User: How can a small helical binder grip a surface that mixes greasy side chains with charges and backbone groups that water already satisfies? The target is the transcriptional regulator MraZ from Limisphaerales.

Target sequence: MHTFGVMSNNGSEVYYLLEHRHTVDDKGRVSIPADWRAPEGQETTFFLILWDKGDQPPCLMGLPPSGMQELLRRLQSLSLSDSKAESLQRLLARSAKVTADKVGRIRLPAQLAKAANLGRDVVLKGMVFRFQIWNPEYYAQVEAKDLEQRDESHKLI

Starting minibinder: SRRRRNLTEEEKRRAKNRFRYVFNVFLVLGREGALRFFTPEQREEVRDVVRDGYDYVEEEGDDYFDYYGEEDRDEFLRFYRELQ

This is the structural model for those sequences.
Amino acid sequence: MHTFGVMSNNGSEVYYLLEHRHTVDDKGRVSIPADWRAPEGQETTFFLILWDKGDQPPCLMGLPPSGMQELLRRLQSLSLSDSKAESLQRLLARSAKVTADKVGRIRLPAQLAKAANLGRDVVLKGMVFRFQIWNPEYYAQVEAKDLEQRDESHKLI
Amino acid sequence: SRRRRNLTEEEKRRAKNRFRYVFNVFLVLGREGALRFFTPEQREEVRDVVRDGYDYVEEEGDDYFDYYGEEDRDEFLRFYRELQ
Repeated sequence: MHTFGVMSNNGSEVYYLLEHRHTVDDKGRVSIPADWRAPEGQETTFFLILWDKGDQPPCLMGLPPSGMQELLRRLQSLSLSDSKAESLQRLLARSAKVTADKVGRIRLPAQLAKAANLGRDVVLKGMVFRFQIWNPEYYAQVEAKDLEQRDESHKLI
Repeated sequence: SRRRRNLTEEEKRRAKNRFRYVFNVFLVLGREGALRFFTPEQREEVRDVVRDGYDYVEEEGDDYFDYYGEEDRDEFLRFYRELQ
């Protein structure tokens, strides 16, 4: 019984599900879905990373602290001057810690929002253990590609 | 001979990115975690990275660093002092 709590500490307590369409206010804040917030009595904190994978347009990838810690653990032994480390350093240098206010809004860092071309309308896409924040036009491009590959994902379910 | 005055724009950008990386490692892992994350062999390099990047952030500003409140920045300075 006591070891059950230890095992749950390694897993995500929050699953990021569904798609949510929100607006960014004039102070750069966007509401986080209630189901994505930390349990009562705890701060809701995320790390936002600029994500421009391959031929896809850029978005912001959102990770809970545990997800970011796992990412760093896998990368721990690299020299700051190593060429592989430089690419990773550039990725993580384009990240920021954000904490939701009492009404569940996070303030998007202006430089990250600009790099992902985020305007007043955004799509928050759940990805189970993490989420993404998208420019809606960019998201439409990703959705079109995902529909073309739907058979492959159905095989995994 | 002054470190900041002699840097190219690419070198300045690289210094700032390395600073942001170290700062984000600190924000993720906290002070104790960051001190363990960087090996003893890396500590001199980390001190140099923070010093060089901090000089540019403090003088020219940086939207990523400016996003954070004084509390986060003060805690990072404590981490930096422990690298000595």

Expert: It has to cover nonpolar surface while compensating for any water it strips from polar groups. Every structure and outcome here is computed, and none is measured. Each candidate makes one swap in the binder and is compared with the best design so far.

User: What does Arg20 to Gln do?

Expert: It is predicted to weaken binding. Arg20, on the binder's second helix, rests against target Ala93. With glutamine, the complex cannot be modelled reliably, so the cause is uncertain.

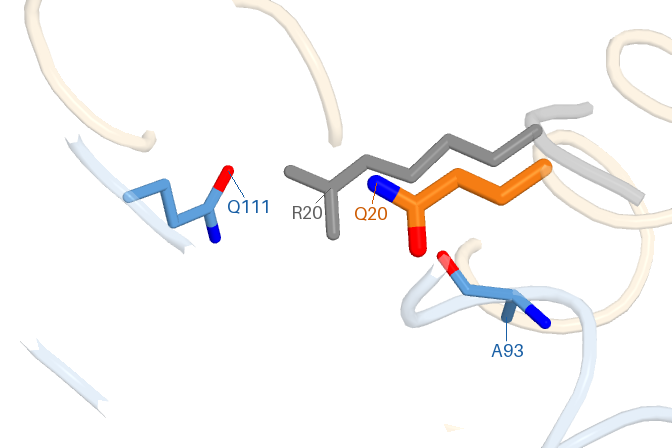
Arg20 (gray) to Gln (orange), with target Ala93 and Gln111 in blue. Each close-up shows one of several predicted models, with close polar atoms joined by dashes; some don't hold up in repeat predictions, and the text doesn't count them.

User: And Val28 to Gln?

Expert: Computed binding goes down. Val28, on the same helix, nestles among target Phe47, Met68, Gln69 and Leu72. Glutamine yields no dependable pose, perhaps because it is too long for this mostly nonpolar hollow.

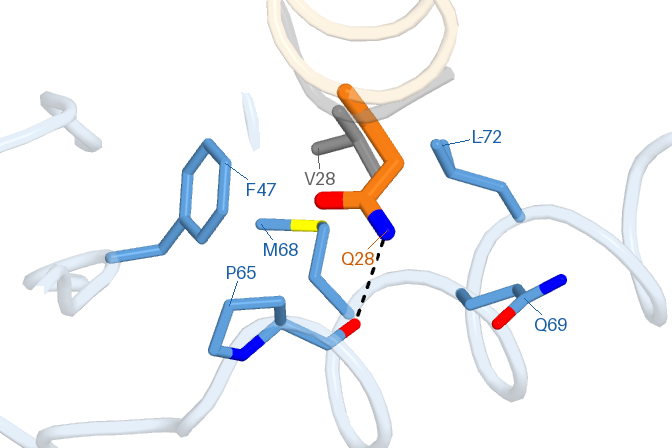
Val28 to Gln, near target Phe47, Met68, Gln69 and Leu72.

User: What about Val28 to Met?

Expert: That is predicted to be severely damaging. Valine's contacts again give way to an uncertain pose. Methionine is nonpolar, which suggests that the hollow needs a compact shape as well.

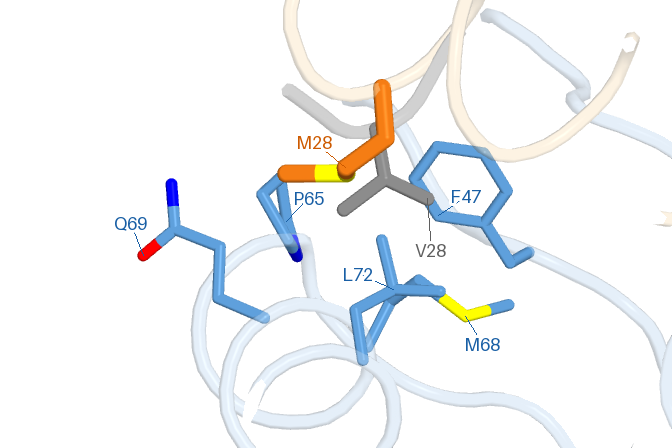
Val28 to Met, with target Phe47, Met68, Gln69 and Leu72.

User: How does Asn24 to Thr fare?

Expert: Predicted affinity increases greatly, making this the best design so far. Asparagine hydrogen-bonds to target Ser95 and the Leu92 backbone, whereas threonine only grazes those residues and Met68. Binder Asn17 and Arg18 gain contacts, although Tyr67 loses a hydrogen bond. The smaller side chain may let the helix settle better.

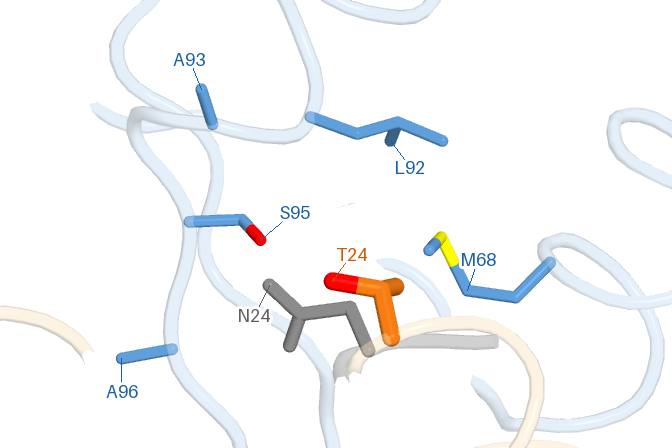
Asn24 to Thr, beside target Met68, Leu92 and Ser95.

User: With Thr24 kept, what about Gly69 to Asp?

Expert: It is predicted to destabilize the complex. Neither residue at this loop position touches the target steadily, yet binder Arg14 loses its salt bridge to target Glu86. The loop may need glycine's flexibility.

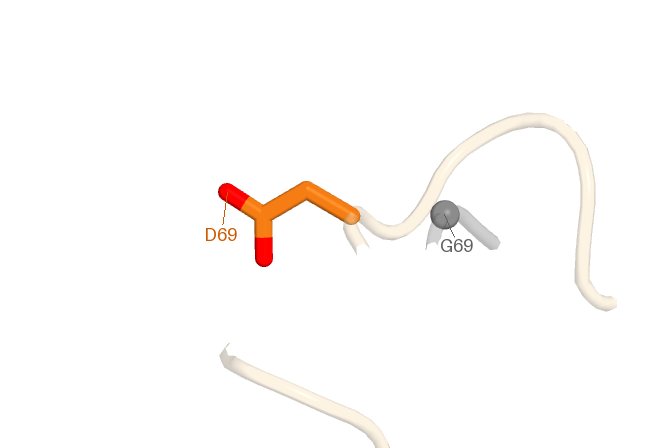
Gly69 to Asp, with no target residue close enough to draw.

User: And Arg18 to Lys?

Expert: Predicted affinity decreases. In this design, arginine hydrogen-bonds to the target's Leu80 backbone, touches Ser81 and forms a salt bridge with Glu86. Lysine manages only a hydrogen bond to Ser81, plausibly because its smaller charged tip spans less.

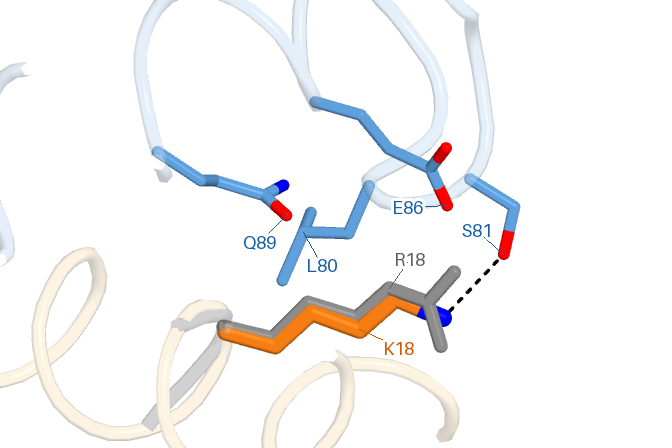
Arg18 to Lys, near target Leu80, Ser81 and Glu86.

User: What happens with Leu29 to Tyr?

Expert: The swap is predicted to be advantageous and is carried forward. In the Thr24 design, leucine touches target Gln69, while tyrosine also reaches Leu72, probably covering more nonpolar surface. Binder Arg20 and Gln42 also gain hydrogen bonds to the target's backbone.

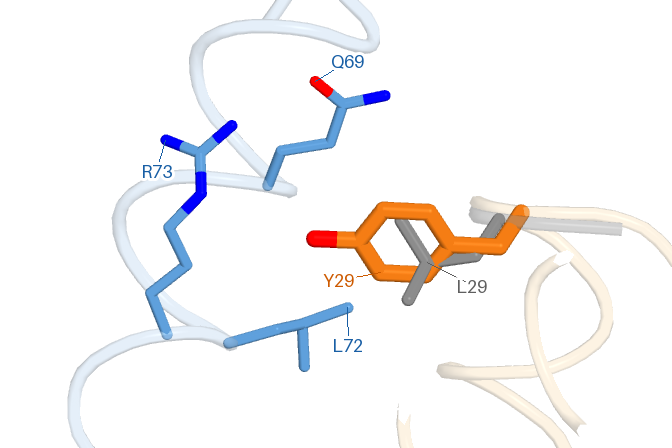
Leu29 to Tyr, alongside target Gln69 and Leu72.

User: And Arg18 to Lys, now with Tyr29 present?

Expert: It is predicted to be tolerated, with no clear gain, so arginine stays. Here arginine merely leans on target Leu80. Lysine adds Ser81 and a salt bridge to Glu86, while binder Arg14, Arg20 and Glu45 lose contacts. A swap's cost evidently can depend on the surrounding design.

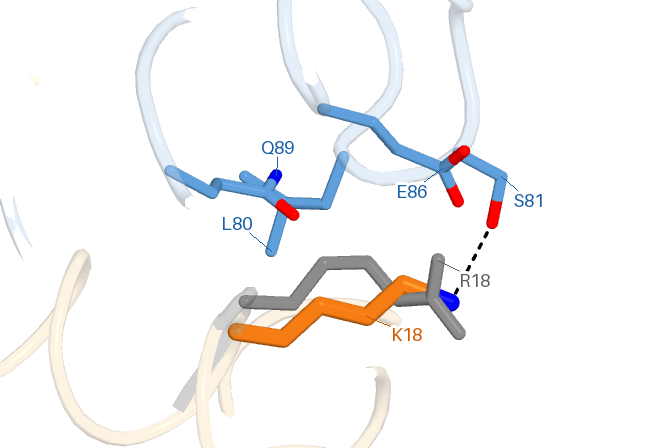
Arg18 to Lys in the Tyr29 design, with target Leu80, Ser81 and Glu86.

User: What about Tyr67 to Leu?

Expert: Computed binding drops. From the fifth helix, tyrosine spans target Ala96 and Pro109, but leucine reaches only Pro109. Several binder contacts with target Ala93 also disappear, so the ring may steady this side of the interface.

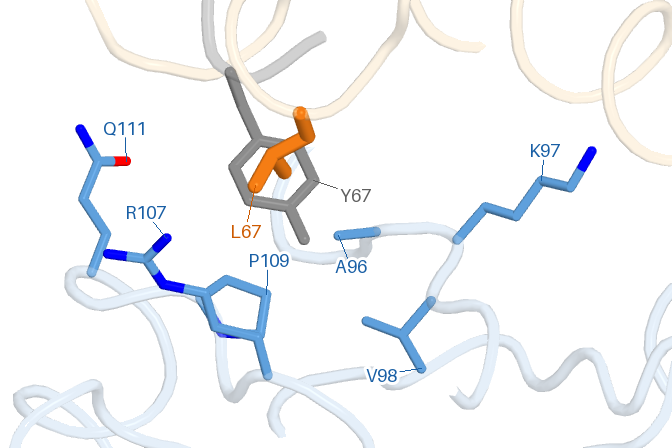
Tyr67 to Leu, near target Ala96 and Pro109.

User: Phe23 to Met?

Expert: This is predicted to weaken binding. Neither side chain makes lasting target contact, but contacts shift elsewhere, with binder Tyr29 leaving target Leu72. Phenylalanine may support the binder's own fold.

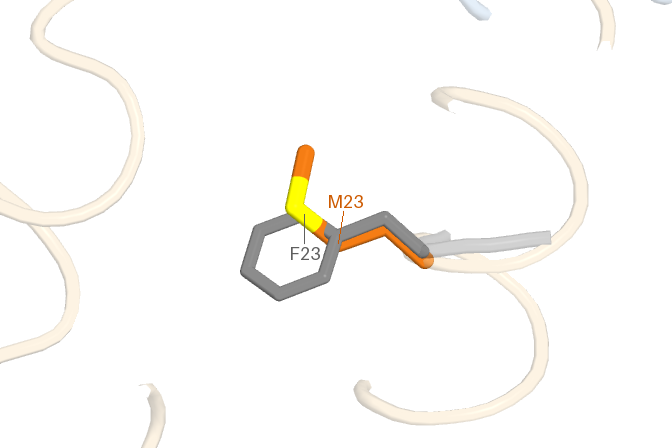
Phe23 to Met, with no target residue within drawing range.

User: How about Leu27 to Tyr?

Expert: Computed binding falls sharply. Leucine lies against target Lys97. Tyrosine keeps that contact, touches Phe47 and hydrogen-bonds to target His2 and Lys97, but binder Glu45 and Val46 lose contacts around target Leu80. The bulkier ring may tilt the binder away from that loop.

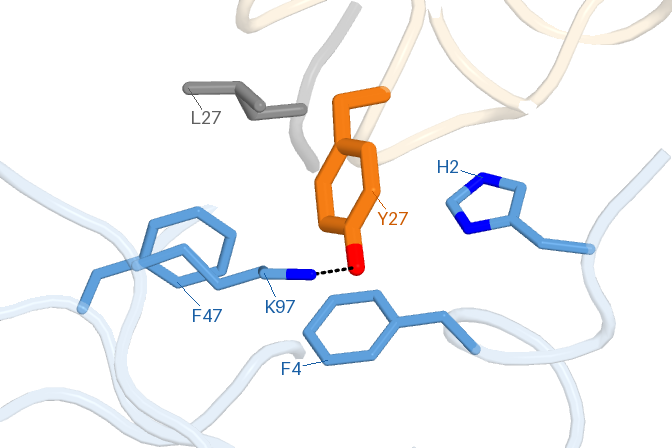
Leu27 to Tyr, among target His2, Phe47 and Lys97.

User: And Val22 to Arg?

Expert: It is predicted to destabilize the complex markedly. Valine just brushes target Leu80, and arginine leaves the binder without a trustworthy placement. A long, charged side chain may disrupt the nonpolar packing there.

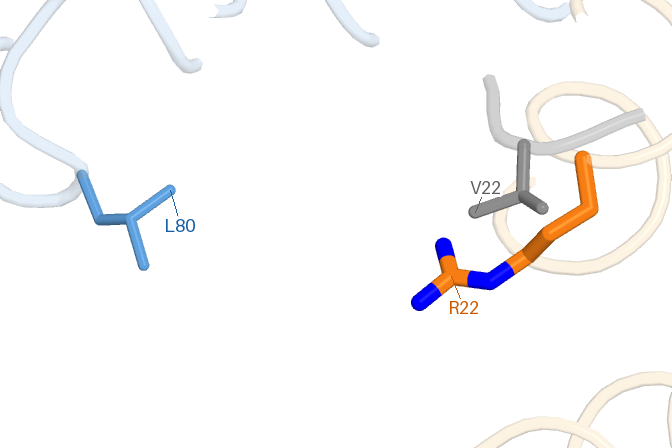
Val22 to Arg, next to target Leu80.

User: What does Thr24 to Val do?

Expert: Predicted affinity decreases. Threonine lightly touches target Met68, Leu72, Leu92 and Ser95, while valine presses on Leu72. Their shapes are similar, so threonine's hydroxyl may matter, although no steady hydrogen bond to the target explains why.

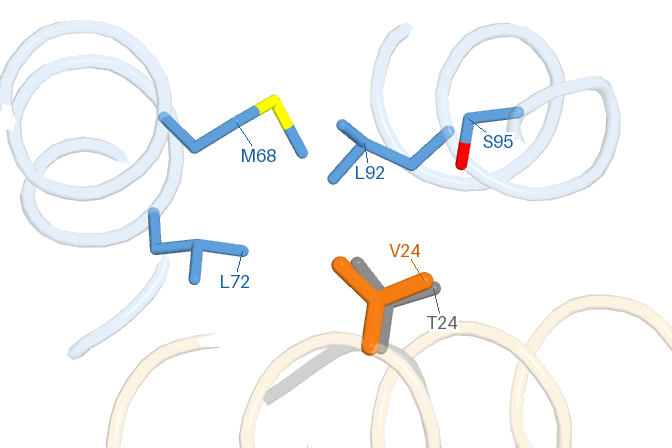
Thr24 to Val, with target Met68, Leu72, Leu92 and Ser95.

User: Val46 to Ala?

Expert: Computed binding is essentially unchanged, and valine stays. On the fourth helix, valine sits against target Leu80, which alanine scarcely reaches. Binder Gln42 gains contact with Leu80, possibly compensating.

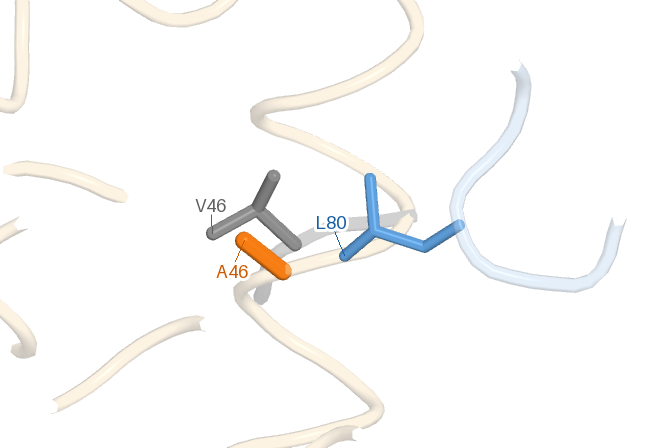
Val46 to Ala, beside target Leu80.

User: What about Tyr21 to Leu?

Expert: The swap is predicted to be damaging. Tyrosine contacts target Leu72, Leu75, Leu80, Gln89 and Leu92, whereas leucine retains only Leu75 and Gln89. This broad, leucine-rich patch seems to need the ring's reach.

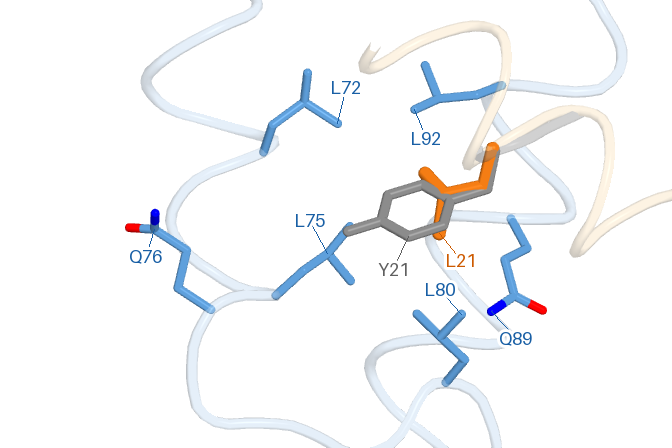
Tyr21 to Leu, amid target Leu72, Leu75, Leu80, Gln89 and Leu92.

User: And Tyr64 to His?

Expert: Predicted affinity holds about level, so the swap is not kept. Tyrosine, on the fifth helix, lies against target Ala93 and Ser95, and histidine only skims them. That contact appears to contribute little.

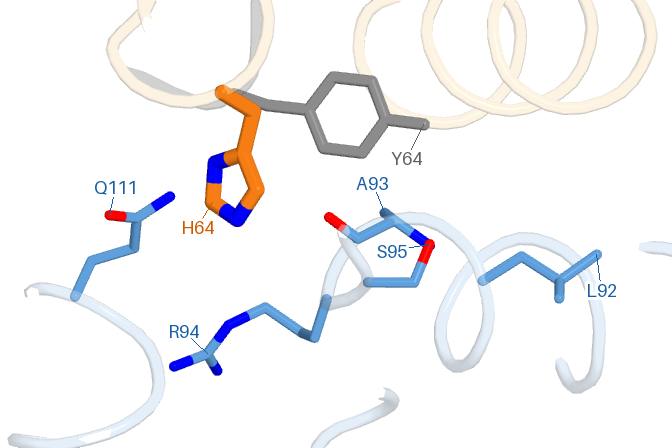
Tyr64 to His, near target Ala93 and Ser95.

User: How does Tyr68 to Phe do?

Expert: Computed binding goes down. This loop tyrosine rests on target Lys97 and hydrogen-bonds to its backbone. Phenylalanine lacks the hydroxyl and makes no steady contact, suggesting that the bond holds the ring in place.

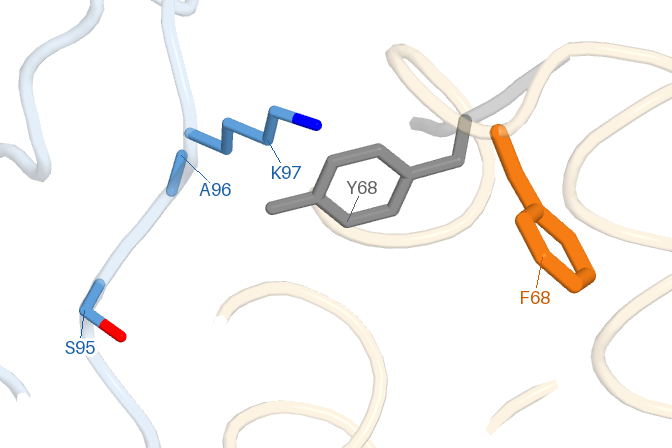
Tyr68 to Phe, by target Ala96 and Lys97.

User: And Arg20 to Phe?

Expert: It is predicted to be tolerated, without improving on the best design so far. Phenylalanine loses arginine's hydrogen bond to the target's Ala93 backbone but still covers that residue. Given the glutamine result, size may count for more than charge here.

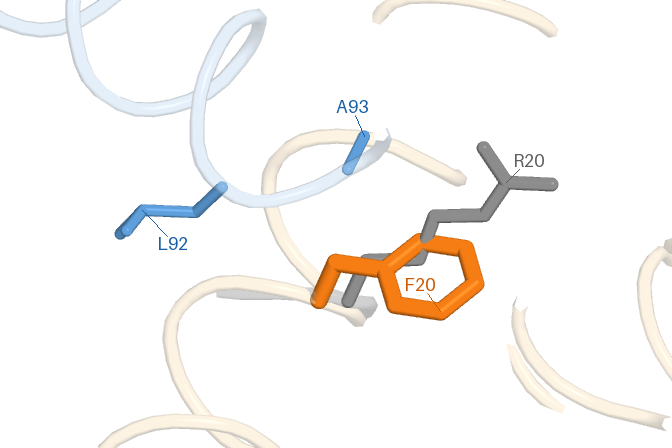
Arg20 to Phe, with target Leu92 and Ala93.

User: Which design is best overall?

Expert: The one carrying Asn24 to Thr and Leu29 to Tyr. It is predicted to bind far more strongly than the start, with a confidently modelled interface.

Final sequence: SRRRRNLTEEEKRRAKNRFRYVFTVFLVYGREGALRFFTPEQREEVRDVVRDGYDYVEEEGDDYFDYYGEEDRDEFLRFYRELQ

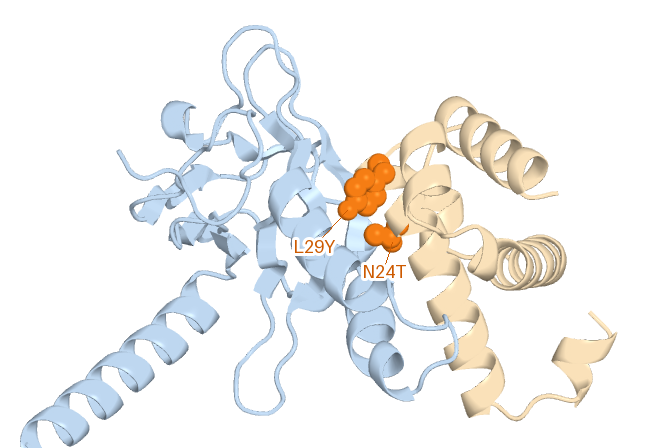
The final complex, with the target in pale blue, the binder in pale orange and the changed side chains, Thr24 and Tyr29, as orange spheres.

User: So what does this target want from a binder?

Expert: The predictions favor a helix fitted closely to the nonpolar surface around target Leu72. On the binder, that means a broad ring at Tyr21, small polar Thr24, compact Val28 and Tyr29 reaching over the edge. Farther along, Tyr67 spans target Ala96 and Pro109, and Tyr68 offers its hydroxyl to the target's Lys97 backbone.

Binder positions 20, 46 and 64 allow some variation, and arginine is the safer choice at 18. The predictions argue against longer side chains at 28, tyrosine at 27 and arginine at 22. They also favor keeping Phe23 and Gly69, even though neither touches the target steadily.